# Nanobody design review: ferrous iron transport protein A

The target was ferrous iron transport protein A from a Flavobacteriaceae bacterium.

Target sequence: MKKLSQLKVGERATIASFEEDAVPVKLLELGCLPGNQIVLHSIAPLKDPICVELEGSQIAIRRETAVRIFVETV

Starting nanobody (numbered sequentially along the chain): QVQLVESGGGSVQAGGSLRLSCVASGDTSGIKLLGWFRQAPGKEREGVAALITGSGSTYYADSVKGRFTVSLDNAKNTVYLQMNSLKPEDTALYYCAALAPVIVGSPTRRLGLYWGQGTQVTVSA

Folding the sequences together gives this model.
């Protein structure tokens, strides 16, 4: 179990849980849900935001959100 | 804290329809989302459809969009999955899931999934 912020570029993981108020409704609507797979696509130069692939879409996630999302890797 | 019981699975020919039901019980006041996942033999479990309780917004996997509809009956604490135009590729064990607070050794509350036992859907060619 690690935080979404700890993935390396190209690493695939499954969202396991997140802190209750960590994920805004807009991200939930885009499929940022426990049980869904997420892939780290790229990281901005200042390490914020991160760009992930989620259900076929590329989505930017702020580091302050990413540290509160927990994932499972292989 | 949350218990989920699925029903409505079965066998159907391609092109047919089925409706799955899932009754939520226990501490249901904290449920933020109700939805459906599926797992075919030898494959990874994937999200199918979900409904966000507060906004009523829905999410669908691309593979089921336009064919499946998720809905919620708040009075019965029951989420439904209407599956139309079924294909053999839809054959899987379908799980109801609820996004709700989980018990963890953490100073902050976390949301995670509670799972039902699953109901089998089989679609023959």

All structures and binding outcomes here are predictions from modelled complexes, not measurements.

## CDR2 and CDR3, near target E29 and F18

The first step was T53I, in the binder's CDR2. Due to this swap, the predicted interaction was reinforced. The starting design had no reliable docked pose, and the new isoleucine made no lasting contact with the target, so the contacts did not explain the gain. Trading a hydroxyl for a hydrocarbon branch may have affected the loop itself. T53I was carried forward in the running best.

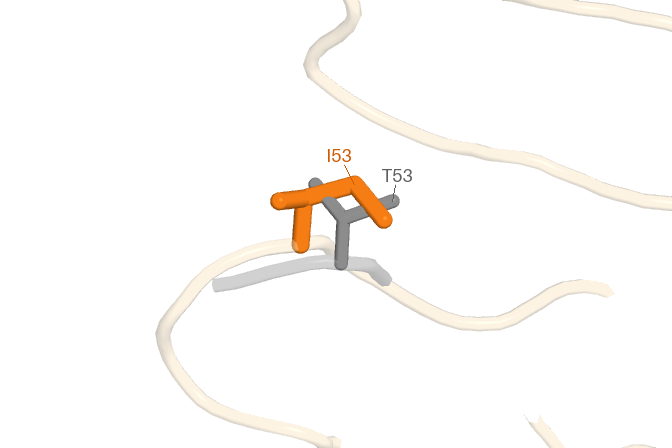
T53I, with the old side chain in gray and the new one in orange; target residues, blue in the close-ups, are too distant to appear here. The close-ups each come from a single predicted structure, whose polar contacts are dashed; the discussion ignores those that don't recur across predictions.

L111Y, in CDR3, seemed to hurt predicted binding. The leucine had packed against target F18 and E20 while its backbone hydrogen-bonded to the backbone of F18. With tyrosine, the binder could no longer be placed with confidence. A long, rigid ring may fit poorly where the two main chains come so close, and leucine stayed.

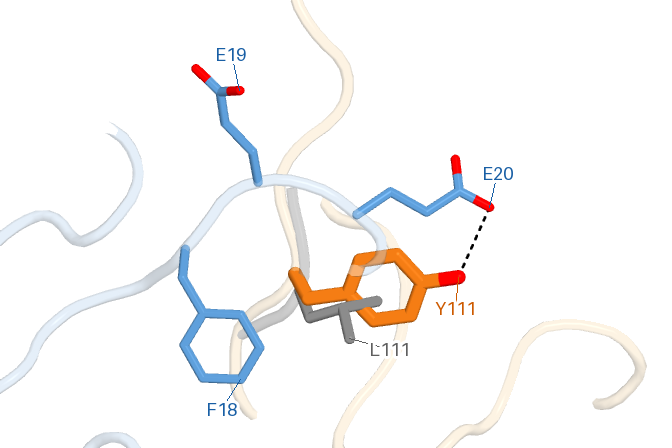
L111Y beside target F18, E19 and E20.

Back in CDR2, S57Y reduced modelled binding relative to the running best. The serine had rested against target E29 and hydrogen-bonded to it, whereas the tyrosine variant had no dependable pose. Tyrosine also offers a hydroxyl, but on a much larger side chain, which suggested that room was limited here. The swap was dropped.

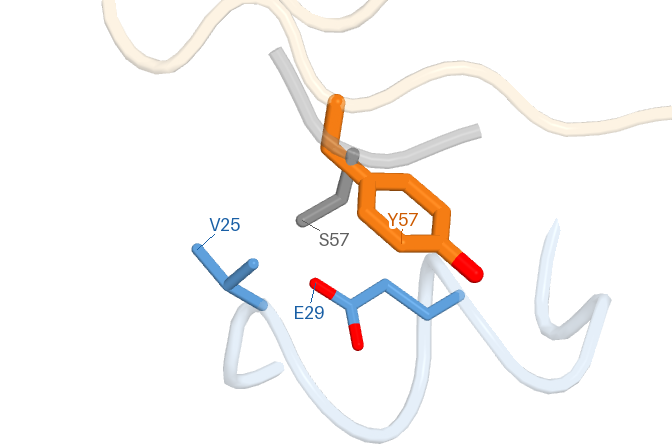
S57Y near target V25 and E29.

The predicted affinity of the CDR3 variant R110Y came out about even with the running best. The arginine had packed against target F18 and F70; tyrosine kept F70 and exchanged F18 for E19. Either an arginine's long stem or an aromatic ring can cover a phenylalanine, so the positive charge appeared dispensable. With nothing gained, R110 remained.

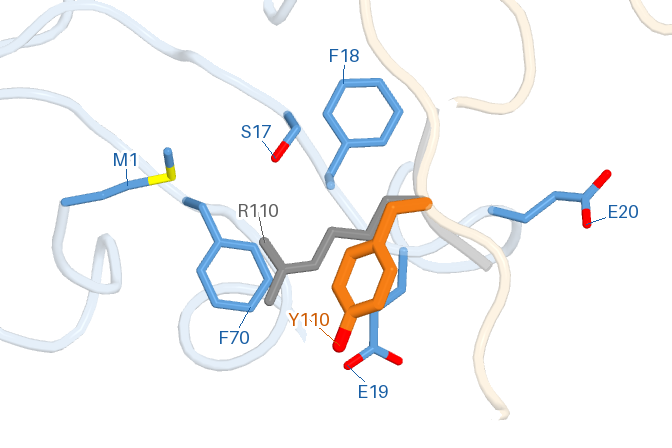
R110Y with target F18, E19, F70 and nearby residues.

Due to L111S, the modelled interaction was severely undermined. Leucine's packing on target F18 and E20 and its backbone bond to F18 gave way to an uncertain pose. Serine has the same main-chain groups, so the side chain probably mattered, perhaps by supplying the nonpolar cover that holds this stretch against the target. The running best was unchanged.

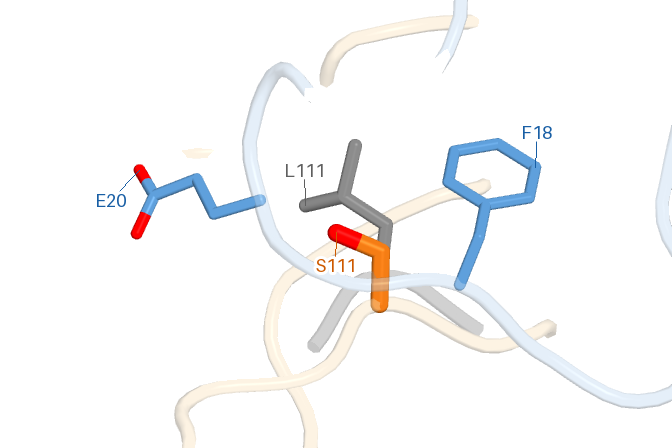
L111S next to target F18 and E20.

S57G seemed to help predicted binding a great deal. The serine's hydrogen bond and packing with target E29 disappeared, and glycine only grazed that residue, so the contacts alone did not account for the result. Glycine may have relieved crowding or allowed CDR2 a more favorable turn, and either would fit the poorer showing of tyrosine. S57G joined T53I in the running best.

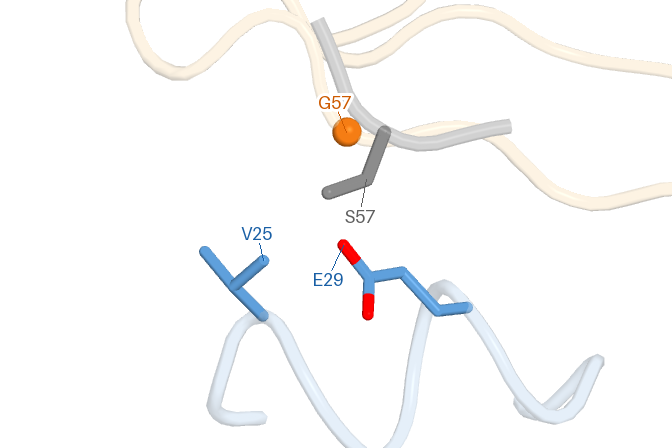
S57G near target V25 and E29.

R110G sharply reduced computed binding relative to this new running best. Where arginine had packed on target F18 and F70, glycine merely brushed F18, E19 and E20, and the neighboring binder residue R109 lost its packing on E20. Since tyrosine had been tolerated, position 110 appeared to need a substantial side chain that reaches F70. Glycine may also have loosened the loop, and it was not kept.

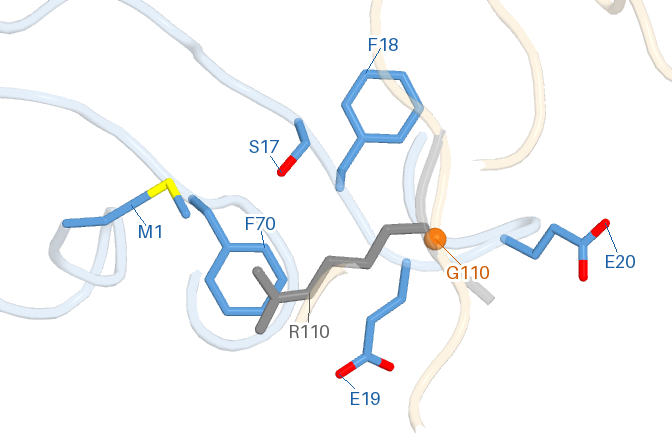
R110G with target F18, E19, E20, F70 and nearby residues.

## The target's P34 loop and the binder's CDR1

The predicted affinity of L113N, further along CDR3, came out ahead of the running best. Leucine had simply packed on target P34. Asparagine preserved that contact and added a hydrogen bond to the proline's backbone, while binder R110 gained packing on target S17. An amide can donate to a backbone carbonyl as leucine cannot, which plausibly explained the improvement. L113N was carried forward.

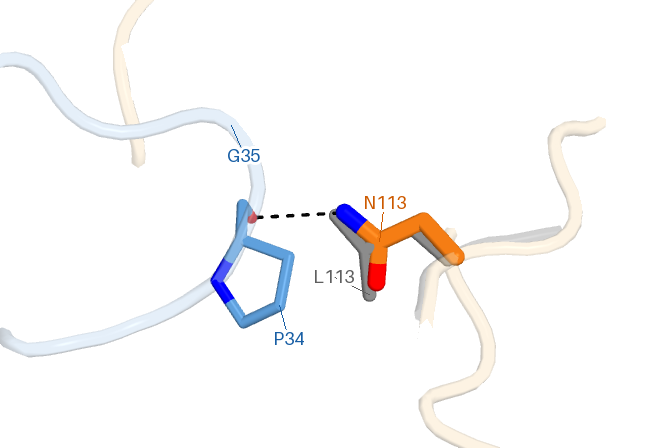
L113N beside target P34 and G35.

Due to G30R, in the binder's CDR1, the modelled interaction was neither clearly reinforced nor undermined. Neither glycine nor arginine touched the target consistently. Elsewhere, binder F37 gained packing on target P34 and binder Y59 lost packing on target E55. The position seemed to lie outside the interface, and the glycine was retained.

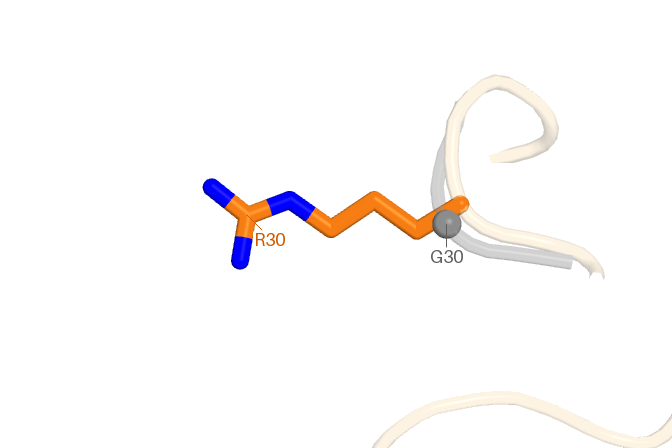
G30R, with no target residue near enough to be drawn.

## Binder Y59 and the target's acidic residues

Y59R, in CDR2, seemed to hurt predicted binding badly. The tyrosine had lain across target E29, L30, G31, L33 and E55 and hydrogen-bonded to E55. Arginine formed a salt bridge with E55, hydrogen-bonded to the E29 backbone and still packed on L30, G31 and E55, but no longer on E29 or L33.

The surroundings shifted too: binder L33 picked up target L33, binder I52 picked up target E29, and binder G47 lost its backbone hydrogen bond to target N36. The likely lesson was that a charge pair could not replace a broad ring seated on this partly nonpolar patch. Y59 stayed.

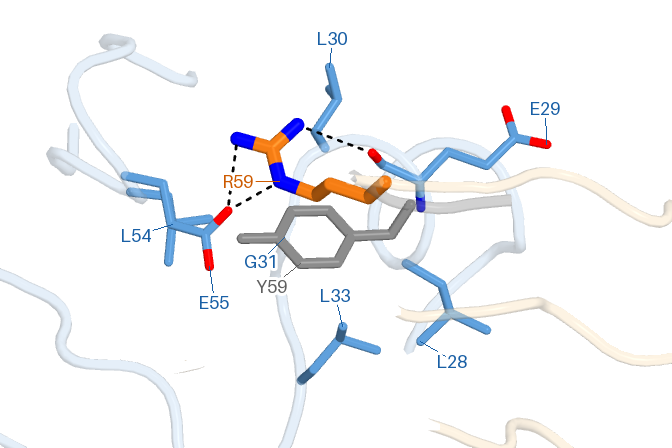
Y59R among target E29, L30, G31, L33, E55 and their neighbors.

R109I, in CDR3, did essentially nothing to modelled binding relative to the running best. Arginine had made both a salt bridge and a backbone-to-backbone hydrogen bond with target E20. Isoleucine kept the backbone bond and packed on E20 instead of pairing with its charge, while binder E44 lost a hydrogen bond to target Q37. The salt bridge thus looked replaceable, but the swap offered no advantage and was set aside.

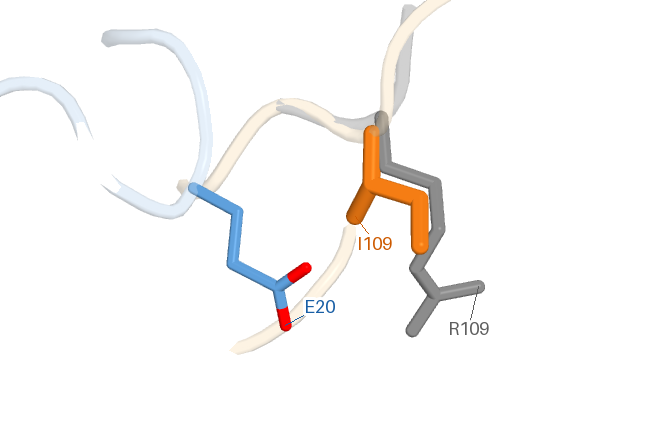
R109I beside target E20.

The predicted affinity of the adjacent swap, T108V, came out level with the running best. Both residues packed on target E19. Valine has nearly the shape of threonine with a methyl in place of the hydroxyl, so the hydroxyl appeared to add little. The threonine was left in place.

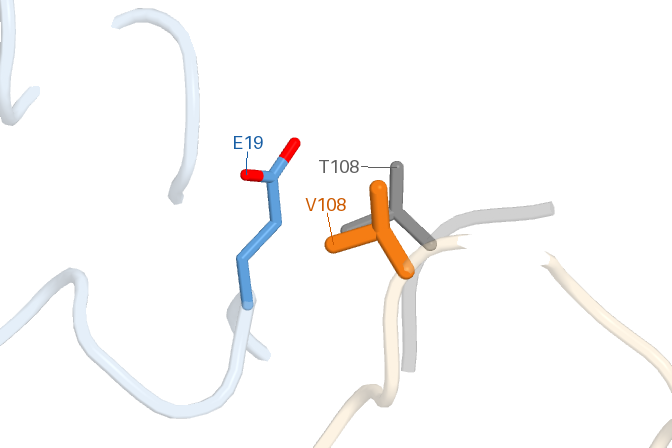
T108V beside target E19.

Due to R109F, the computed interaction was undermined. Phenylalanine had no steady contact with the target, losing the backbone hydrogen bond to E20 along with the salt bridge. Isoleucine had given up the charge without a penalty, so the lost backbone bond and side-chain contact were the likelier causes, perhaps because the ring could not settle beside E20. R109 was kept.

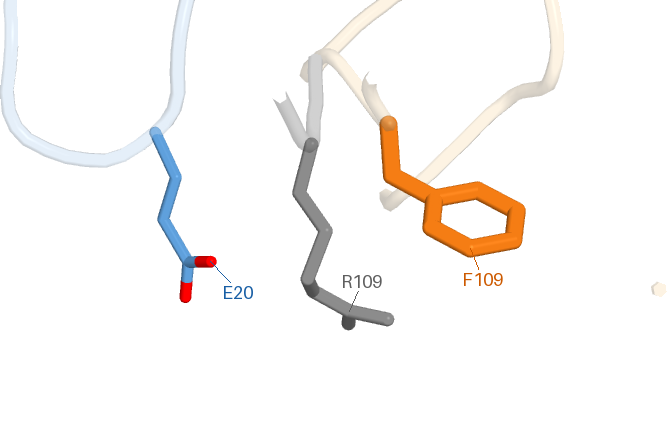
R109F near target E20.

## The patches around target L33 and F18

A50P, in CDR2, seemed to do major harm to predicted binding. Alanine had only skimmed target L33, and proline packed against it. However, binder Y59 lost its packing on target L30 and its hydrogen bond to E55, and binder E44 lost its bond to target Q37. Proline restricts the backbone and lacks an amide hydrogen, so it may have distorted the strand that supports CDR2. Alanine remained.

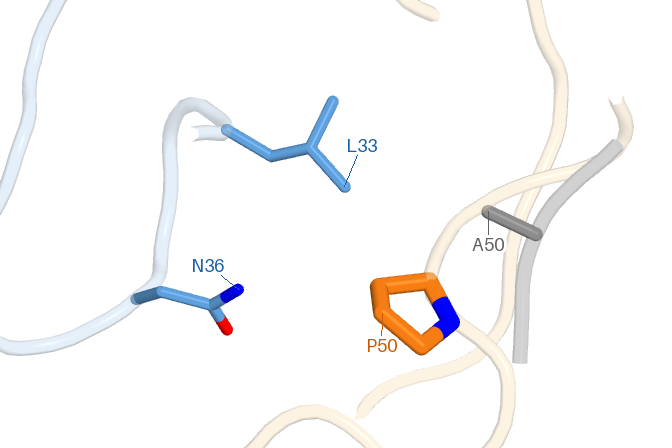
A50P with target L33 and N36.

Y59H reduced modelled binding relative to the running best. Like tyrosine, histidine packed on target E29, L30 and G31 and hydrogen-bonded to E55, and it added a bond to the E29 backbone. It no longer packed on L33 or E55, although binder L33 and I52 again gained contacts with target L33 and E29, respectively. The loss was milder than with arginine, suggesting that a smaller ring partly filled tyrosine's role. Neither replacement reached target L33, and Y59 was retained.

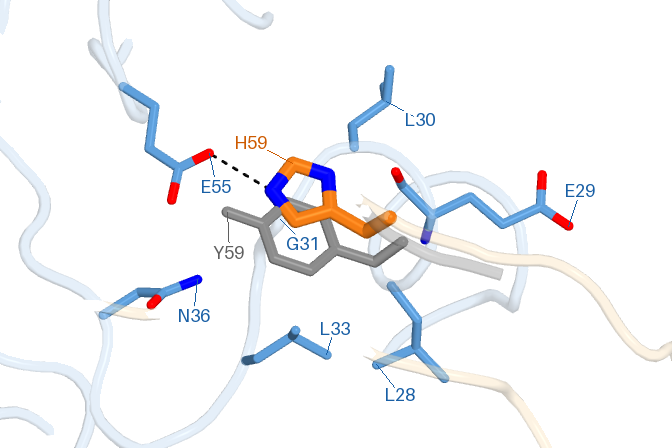
Y59H among target E29, L30, G31, L33, E55 and their neighbors.

The predicted affinity of L111R came out far behind the running best. In place of leucine's backbone bond to target F18 and packing on F18 and E20, there was no trustworthy pose at all. The nearby acidic E20 did not rescue a positive side chain. Together with tyrosine and serine, this pointed to a site suited to a medium-sized nonpolar residue, and the swap was discarded.

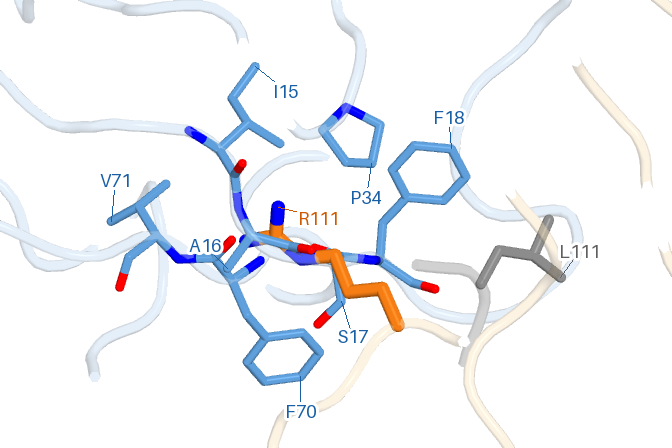
L111R, laid onto the earlier design's pose, with target S17, F18, P34, F70 and nearby residues.

## The design and its interface

The overall best design combined T53I, S57G and L113N. It was predicted to bind far better than the start, and its modelled interface was confident.

Final sequence: QVQLVESGGGSVQAGGSLRLSCVASGDTSGIKLLGWFRQAPGKEREGVAALIIGSGGTYYADSVKGRFTVSLDNAKNTVYLQMNSLKPEDTALYYCAALAPVIVGSPTRRLGNYWGQGTQVTVSA

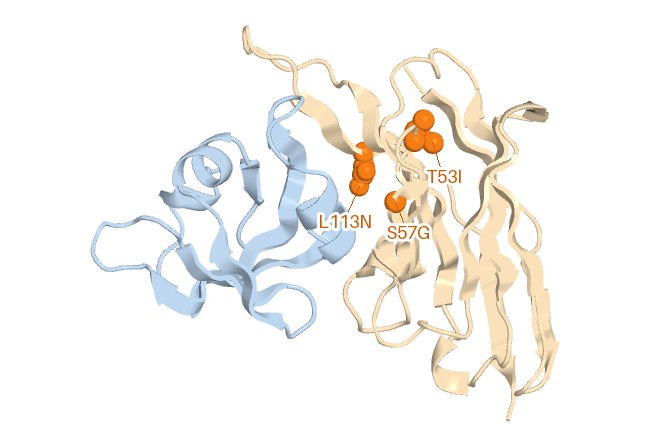
The whole final complex, with the target in pale blue, the binder in pale orange and the side chains that differ from the start as orange spheres.

The predictions favor a CDR3 that runs along target S17 to E20, held by backbone hydrogen bonds from binder 109 to E20 and from binder 111 to F18. Leucine was preferred at 111, and a large side chain reaching target F70, either arginine or tyrosine, at 110. Position 109 accepted arginine or isoleucine, and 108 accepted threonine or valine. At 113, asparagine was favored, probably for its bond to the target P34 backbone.

In CDR2, the models favor tyrosine at 59, spanning target E29 to L33 and bonding to E55. They also favor glycine at 57, alanine at 50 and, for reasons the contacts left open, isoleucine at 53. Other binder contacts were present but untested: I52 on target L28, L99 on F18 and P34, framework F37 and W115 on G35, and hydrogen bonds from E44 to Q37 and from G47 to N36.

The predictions argue against proline at 50, tyrosine at 57, phenylalanine at 109, glycine at 110 and each replacement tried at 59 and 111. Despite the glutamates on this face of the target, they favor side-chain fit and backbone hydrogen bonds over added positive charge.